The target was a putative HTH-type transcriptional regulator.

Target sequence (possibly one domain of the protein): MTYSISEVAKELNLTVYTLRYYDKEGLMPFVERTPSGVRKFKESDIDFLKIIQCLKLTGMPIKDIKDFIEWCSEGDSTLQERYDMFIERKASVEAQMEELRKTMEVIEHKCDYYKTAIAAGTEDIHKKNKMGQSVTN

Starting nanobody, numbered sequentially along the chain: QVQLVESGGGLVRPGGSLRLSCAASGSIDSILFMGWYRQAPGKQRELVARIYRNGVTKYADSVKGRFTISRDNAKNAVYLQMNSLKPEDTAVYYCNALTVSPFLFNYWGQGTQVTVSS

This is the structural model for those sequences.
């Protein structure tokens, strides 16, 4: 069974433009074409693109993804390079998680801010709290 | 799982030709590309040629113009036509296949000896 580029884009939550860009950058040198030149994708091509998306989400540039694929094809002599790359990817994901945690703190503060203001009927409740301890609840 | 079986190695005089074959079996739908590597005694394994599922090829500089990689989709086989062989081409030649499952895994054949000698 084969899939169109539009079906693949929908499956991966990507644009057709992004998939064409990946192809232009050499990430998809195995995708076949019909005699009229239309790309046709196999299930294994979609599975491969899921791997690429995982690596892209860690902040990995296309050049480094291409290096990783070459290392895989070279066998055991590149095991250390591949391990080191994933240690770096782990650190990158940990940093992204920390940034999201900090963002969540801001969002939680705003949730509490507006919950209080709604209960009081005005944002001015927060001005009273800043001005002094004479403000009760 | 992918199994690779090579054949076609042997002894040949300089300037001669050999054709290597590699038959793939098992979970072949997950293969992204196949190729040939070689390893001479005391040297690192090196890429010789690669062919992608869409027919795109890649060659080492040392073999360009002399070697041709091809595939037969009906037989799930890859061939390496080696022409104008030199003593420097003497090595064990390994077929390989890179697969999507389980996450860009590389399979190797057992290797076939090619010896170019007077």
């Amino acid at each position: 069974m084969t899939y169109s580029i539009s079906e693949v884009a929908k499956e991966l939550n990507l644009t057709v433009y992004t998939l064409r860009y990946y192809d232009k950058e050499g990430l998809m040198p195995f995708v076949e074409r019909t005699p009229s030149g239309v790309r046709k994708f196999k299930e294994s091509d979609i599975d491969f693109l899921k791997i690429i998306q995982c690596l892209k989400l860690t902040g990995m540039p296309i050049k480094d993804i291409k290096d990783f694929i070459e290392w895989c094809s070279e066998g055991d002599s590149t095991l250390q390079e591949r391990y080191d790359m994933f240690i770096e990817r782990k650190a990158s994901v940990e940093a992204q998680m920390e940034e999201l945690r900090k963002t969540m703190e801001v969002i939680e503060h705003k949730c509490d801010y507006y919950k209080t203001a709604i209960a009081a009927g005005t944002e001015d409740i927060h001005k009273k709290n800043k001005m002094g301890q004479s403000v009760t609840n | 799982q992918v199994q690779l079986v090579e054949s076609g190695g042997g002894l040949v005089r300089p300037g001669g030709s050999l054709r290597l074959s590699c038959a793939a079996s098992g979970s072949i739908d997950s293969i992204l590309f196949m190729g040939w590597y070689r390893q001479a005694p005391g040297k690192q394994r090196e890429l010789v040629a690669r062919i992608y599922r869409n027919g795109v090829t890649k060659y080492a500089d040392s073999v360009k113009g002399r070697f041709t990689i091809s595939r037969d989709n009906a037989k799930n086989a890859v061939y390496l036509q080696m022409n104008s062989l030199k003593p420097e081409d003497t090595a064990v030649y390994y077929c390989n296949a890179l697969t999507v499952s389980p996450f860009l895994f590389n399979y190797w054949g057992q290797g076939t000896q090619v010896t170019v000698s007077s």

All structures and binding outcomes described here were predicted computationally, and none was measured in an experiment.

## Mutant 1: L32Y and R50Q

Combining L32Y in CDR1 with R50Q in CDR2 sent computed binding sharply down from the starting design. Binder L32 had rested against target F30 and F48, while R50 had formed a salt bridge with target E70 and a hydrogen bond to S73. Glutamine lacks the charge for that bridge, and tyrosine is bulkier than leucine, but the mutant could not be placed reliably and neither explanation could be checked.

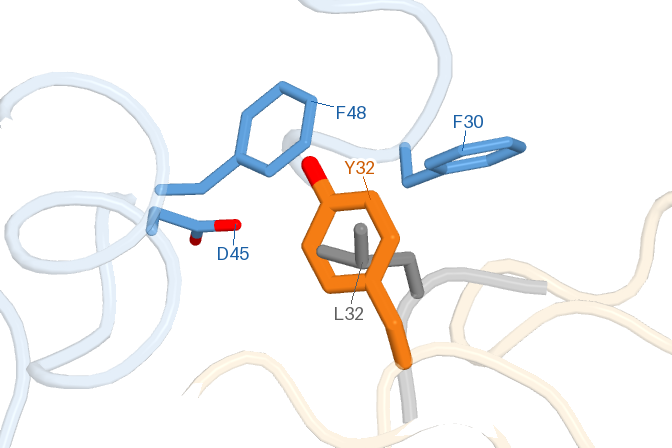
L32Y beside target F30, D45 and F48, with the old side chain in gray, the new one in orange and target residues in blue. Each close-up shows one of several predicted models, with close polar atoms joined by dashes; the description keeps to bonds found in a majority of the models.

## Mutant 2: L32F and Y52M

With L32F and the CDR2 mutation Y52M, the nanobody was predicted to bind much more weakly. Binder Y52 had lain against target loop residues P29 and F30. No dependable binding mode emerged, so crowding at position 32 and loss of the ring at 52 both remained possible causes.

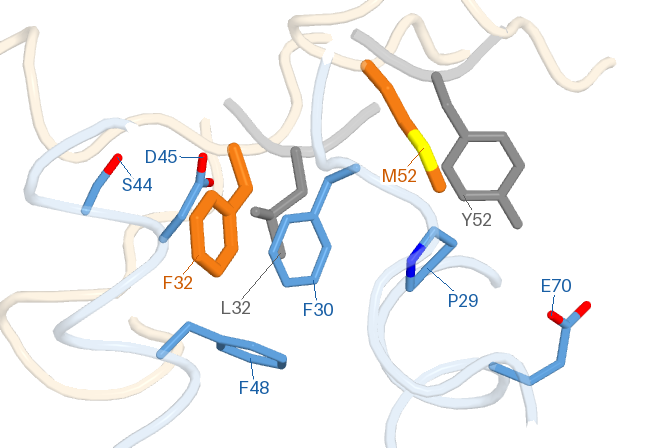
L32F and Y52M with target P29, F30, S44, D45, F48 and E70.

## Mutant 3: N106A

The CDR3 mutation N106A greatly improved the modelled interface, and this mutant became the current lead. Asparagine had hydrogen-bonded to the backbone of target C72 and S73. Alanine gave up those bonds but still touched S73, and framework W108 gained contact with target E74. The contacts did not fully explain the gain, although a smaller side chain may have let the nanobody sit closer to this helix end.

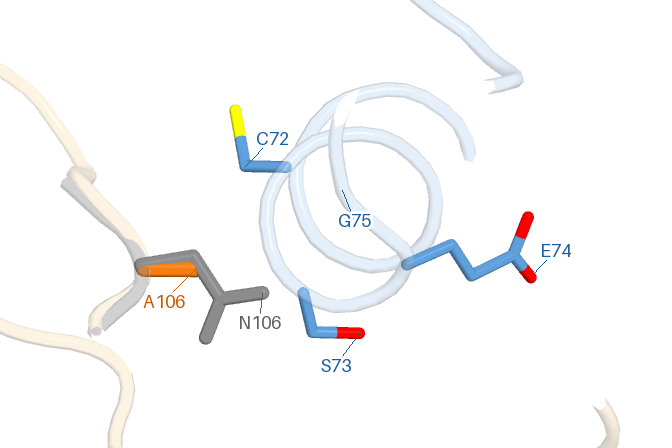
N106A beside target C72, S73, E74 and G75.

## Mutant 4: S30T and F33W

Computed binding went up again with S30T and F33W in CDR1, and both were carried forward with N106A in the current lead. Binder position 30 only grazed target S44 before and after. W33 kept the phenylalanine's contacts with target I69 and S73 and also reached F30, spanning helix and loop. Elsewhere, binder Y37 lost its hydrogen bond to the S73 side chain, and F103 lost contact with target F86. The larger ring was the likelier source of the gain, but neither mutation was tested alone.

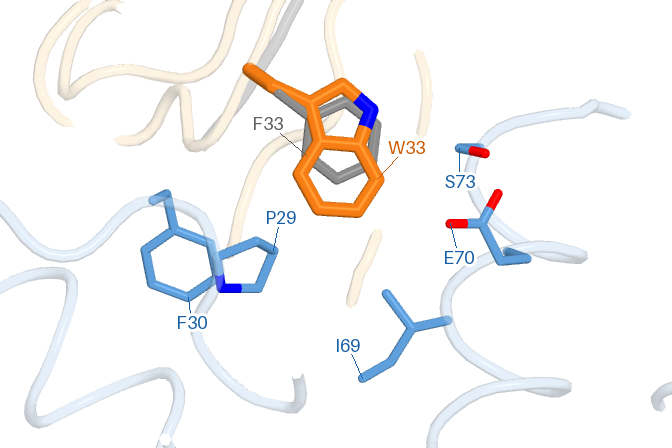
F33W among target P29, F30, I69, E70 and S73.

## Mutant 5: N96D and L98A

The CDR3 pair N96D and L98A was predicted to be very harmful. Binder N96 had hydrogen-bonded to the backbone of target S73, and L98 had covered C72 and S73, whereas both replacements merely brushed S73. Framework Y37 also lost its bond to that backbone. Aspartate cannot donate a hydrogen bond as asparagine does, and alanine offers little nonpolar surface, so either could have loosened the hold on the helix.

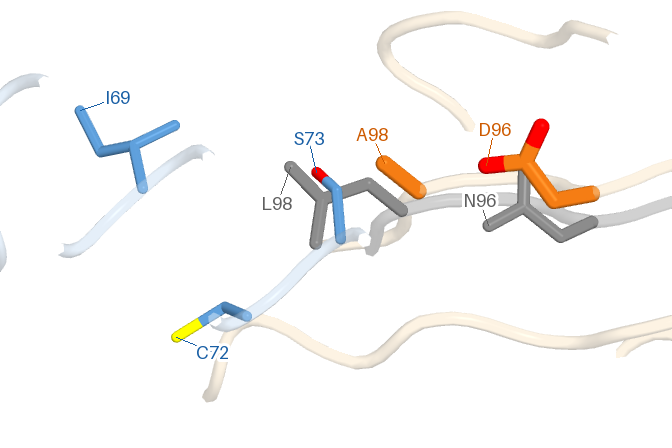
L98A and N96D near target I69, C72 and S73.

## Mutant 6: Y52L and L98V

The modelled interface deteriorated markedly with Y52L and L98V. Binder L52 still met target P29 and F30, though without a flat ring to lay against them. The shorter V98 retained target S73 but no longer reached C72, and binder L104 lost target I51. Hydrophobic character alone was apparently insufficient in at least one of the two positions.

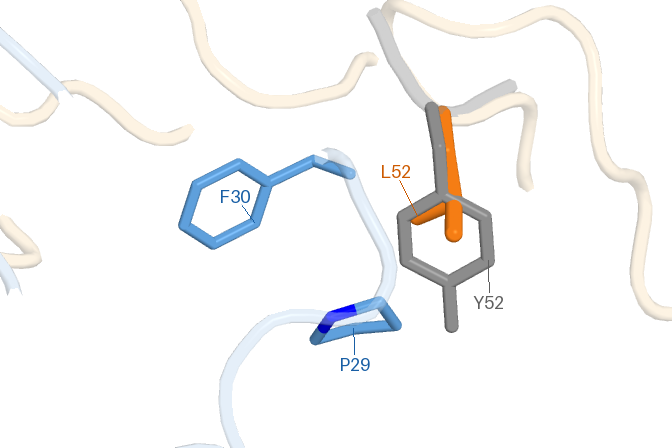
Y52L against target P29 and F30.

## Mutant 7: Y52V and V100F

Pairing Y52V with V100F in CDR3 lowered computed binding steeply. Binder V100 had fitted against target S44, D47 and F48, but phenylalanine touched only F48, suggesting that it was too large for the site. V52 stayed on target P29 and F30, yet W33 lost its packing on F30, and N54 its packing on V31 and E32.

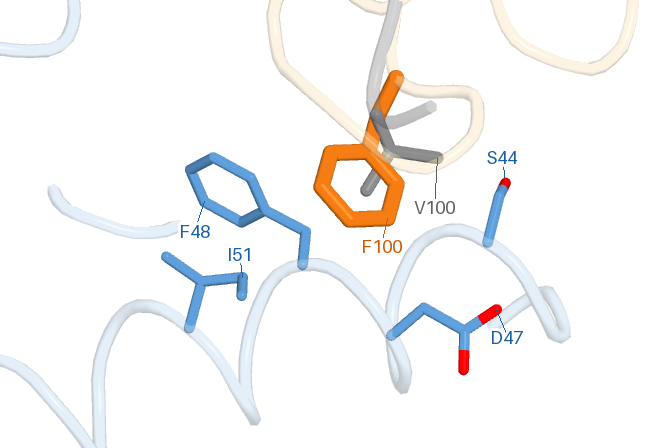
V100F near target S44, D47, F48 and I51.

## Mutant 8: R53S

R53S in CDR2 was predicted to be harmless, leaving computed binding about level, and was not carried forward. Arginine had formed salt bridges with target E32 and D45 and packed against F30 and K42, at the cost of lying near the positive charge of K42. Serine kept the hydrogen bond to the F30 backbone and made a new one to K42. That bond and the relief of repulsion may have offset the lost bridges.

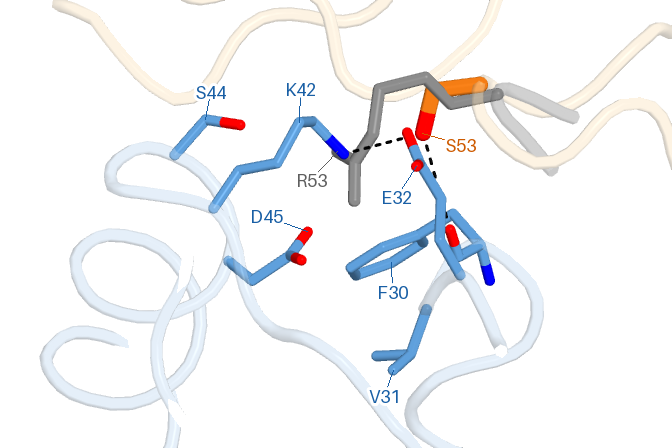
R53S with target F30, V31, E32, K42, S44 and D45.

## Mutant 9: F103L and L104T

A mutant carrying F103L and L104T in CDR3 was predicted to bind far more weakly than the current lead. Binder F103 and L104 had together covered a hydrophobic patch formed by target F48, I51, F68 and C72. L103 made no lasting contact, and the small, polar T104 only skimmed the patch. Gains elsewhere, including a salt bridge from binder K58 to target E70, evidently did not make up for this.

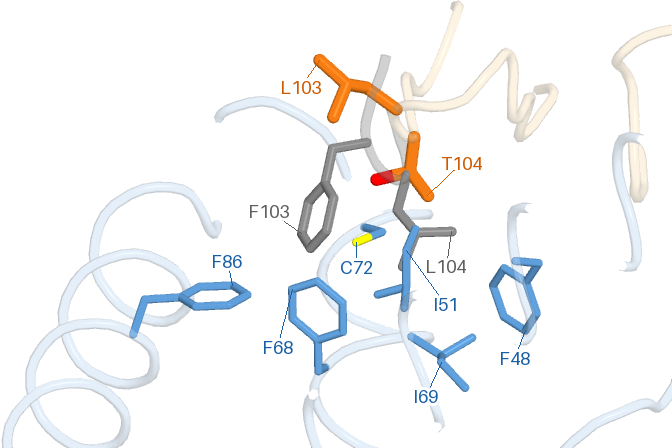
L104T and F103L with target F48, I51, F68, I69, C72 and F86.

## Mutant 10: F105P

Computed binding fell heavily with the CDR3 mutation F105P. Binder F105 had made no persistent contact with the target, so lost contacts could not account for the result, and the mutant had no reliable modelled position. Proline restricts the backbone and removes its amide hydrogen, which may have distorted the loop presenting F103 and L104.

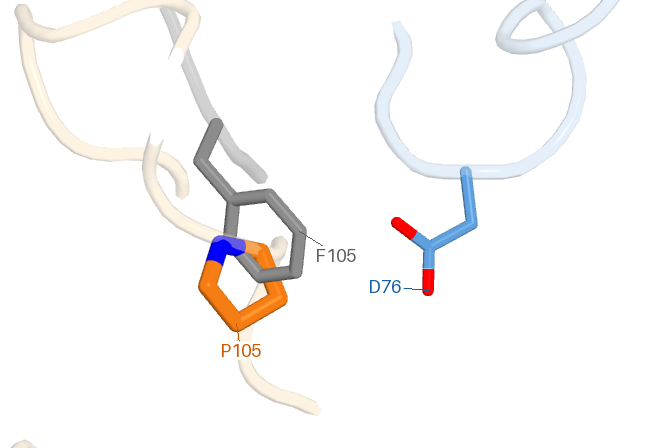
F105P shown with target D76.

## Mutant 11: R53I and N96S

R53I together with N96S was predicted to be strongly harmful. The resulting complex was too uncertain for its contacts to be read. Isoleucine offers no polar group to target E32, D45 or K42, and serine may have been too short to reach the target S73 backbone as N96 had done.

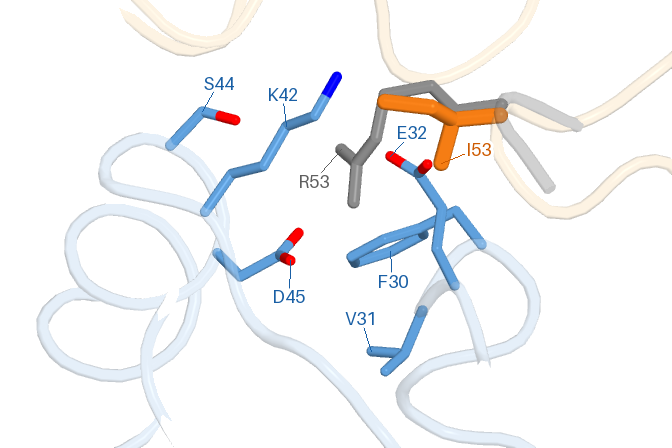
R53I, laid onto the earlier design's pose, with target F30, V31, E32, K42, S44 and D45.

## Mutant 12: R53G

R53G alone caused the modelled interface to deteriorate severely. Glycine lost the salt bridges and the hydrogen bond to the target F30 backbone, bonding instead to the backbone of P29, while binder Y52 came away from F30. Since serine had been tolerated without salt bridges, the likelier problem was that a flexible glycine let CDR2 shift along the target loop.

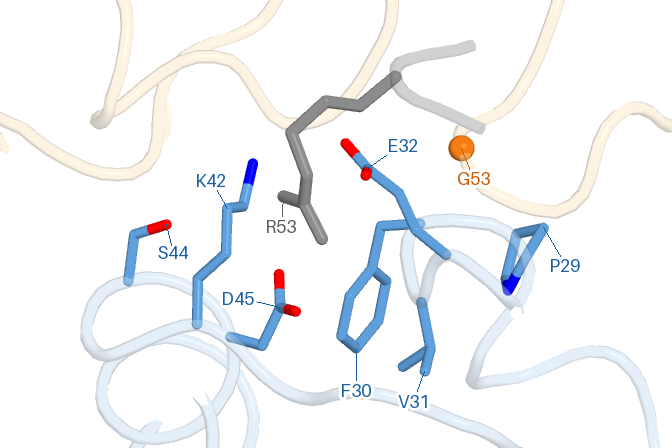
R53G with target P29, F30, V31, E32, K42, S44 and D45.

## Mutant 13: Y52H and N96S

Computed binding went far down when Y52H was combined with N96S, and no trustworthy complex was obtained. Histidine offered a smaller, more polar ring to target P29 and F30. However, N96S had also been present in mutant 11 and could have been responsible in both cases.

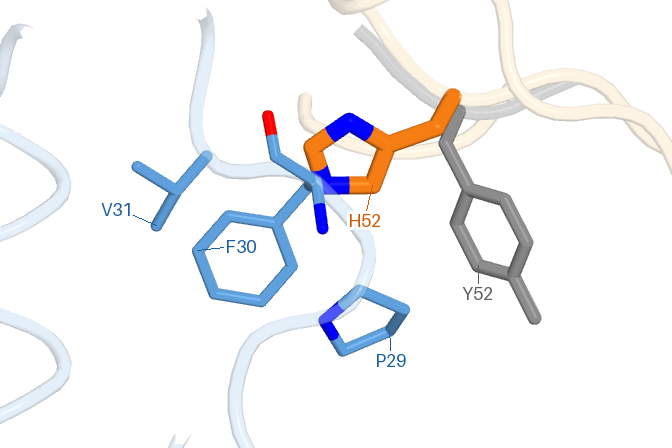
Y52H, laid onto the earlier design's pose, beside target P29, F30 and V31.

## Mutant 14: Y52N and L104W

Much weaker binding was predicted for Y52N with L104W. Asparagine removed the aromatic surface facing target P29 and F30, while tryptophan may have overfilled the space that leucine occupied among target F48, I51, F68 and C72. The mutant's placement was too doubtful to tell these effects apart.

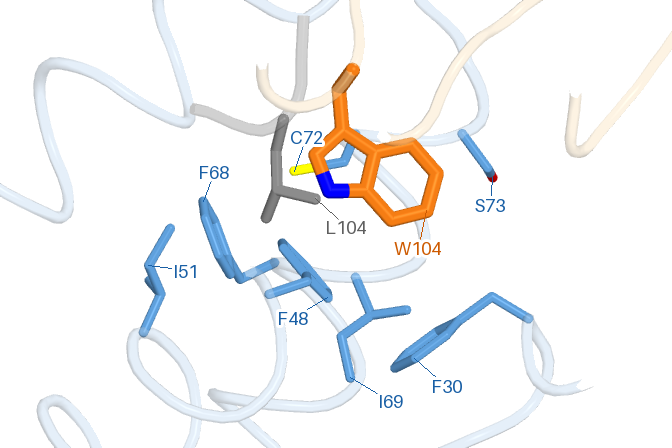
L104W among target F30, F48, I51, F68, I69, C72 and S73.

## Mutant 15: R50K and N54K

The CDR2 mutations R50K and N54K brought a large drop in computed binding. Binder K50 preserved the salt bridge with target E70. N54 had hydrogen-bonded to the backbone of target P29 and V31, and lysine, although it still lay along the loop, kept only the bond to P29. This pointed to a need for the compact amide at position 54, without clearing R50K.

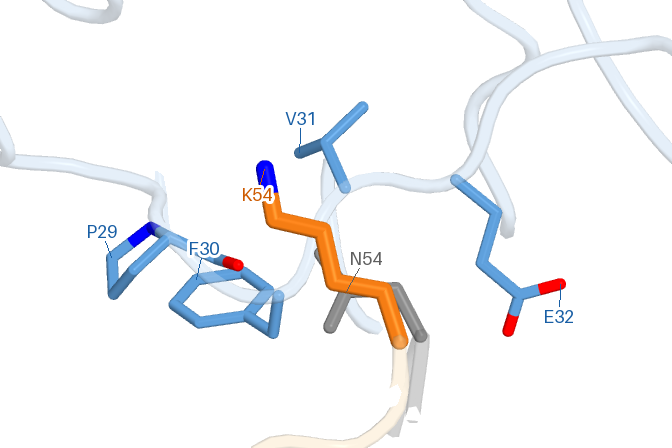
N54K beside target P29, F30, V31 and E32.

## What the predictions favored

The best design overall was mutant 4, which carried S30T, F33W and N106A and was predicted to bind much more tightly than the starting nanobody, with a confidently modelled interface.

Final sequence: QVQLVESGGGLVRPGGSLRLSCAASGSIDTILWMGWYRQAPGKQRELVARIYRNGVTKYADSVKGRFTISRDNAKNAVYLQMNSLKPEDTAVYYCNALTVSPFLFAYWGQGTQVTVSS

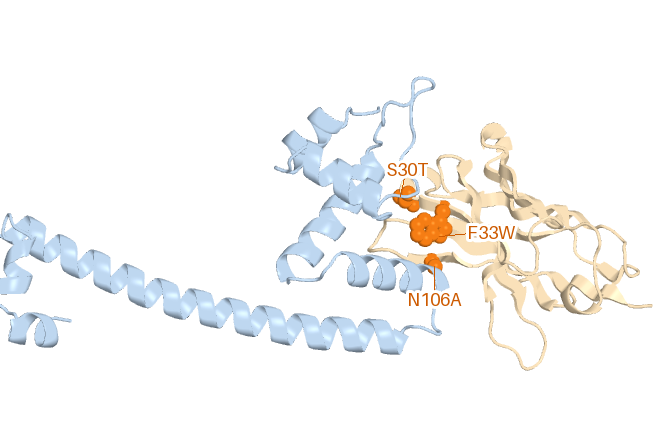
The final complex, with the target in pale blue, the binder in pale orange and side chains that differ from the start as orange spheres.

On the target helices, the predictions favored large hydrophobic side chains at binder 103 and 104, phenylalanine and leucine, over the patch around F48, I51 and F68, with a compact V100 alongside. Near target C72 and S73, they favored L98 for packing, N96 and Y37 for backbone hydrogen bonds, and a small alanine at 106, the only gain traced to a single mutation. Binder R50 supplied a positive partner for target E70.

Around target F30, the favored arrangement combined L32, the broad ring of W33 and an aromatic Y52, with N54 bonding to the loop backbone. Position 53 accepted arginine or serine, both of which kept the bond to the F30 backbone.

The predictions most clearly argued against glycine at binder 53 and proline at 105. They also disfavored mutants with larger rings at 32, 100 or 104, smaller residues at 98 or 103, threonine at 104, or replacements of R50, Y52, N54 or N96, although these mutations came in pairs and their individual costs remained uncertain.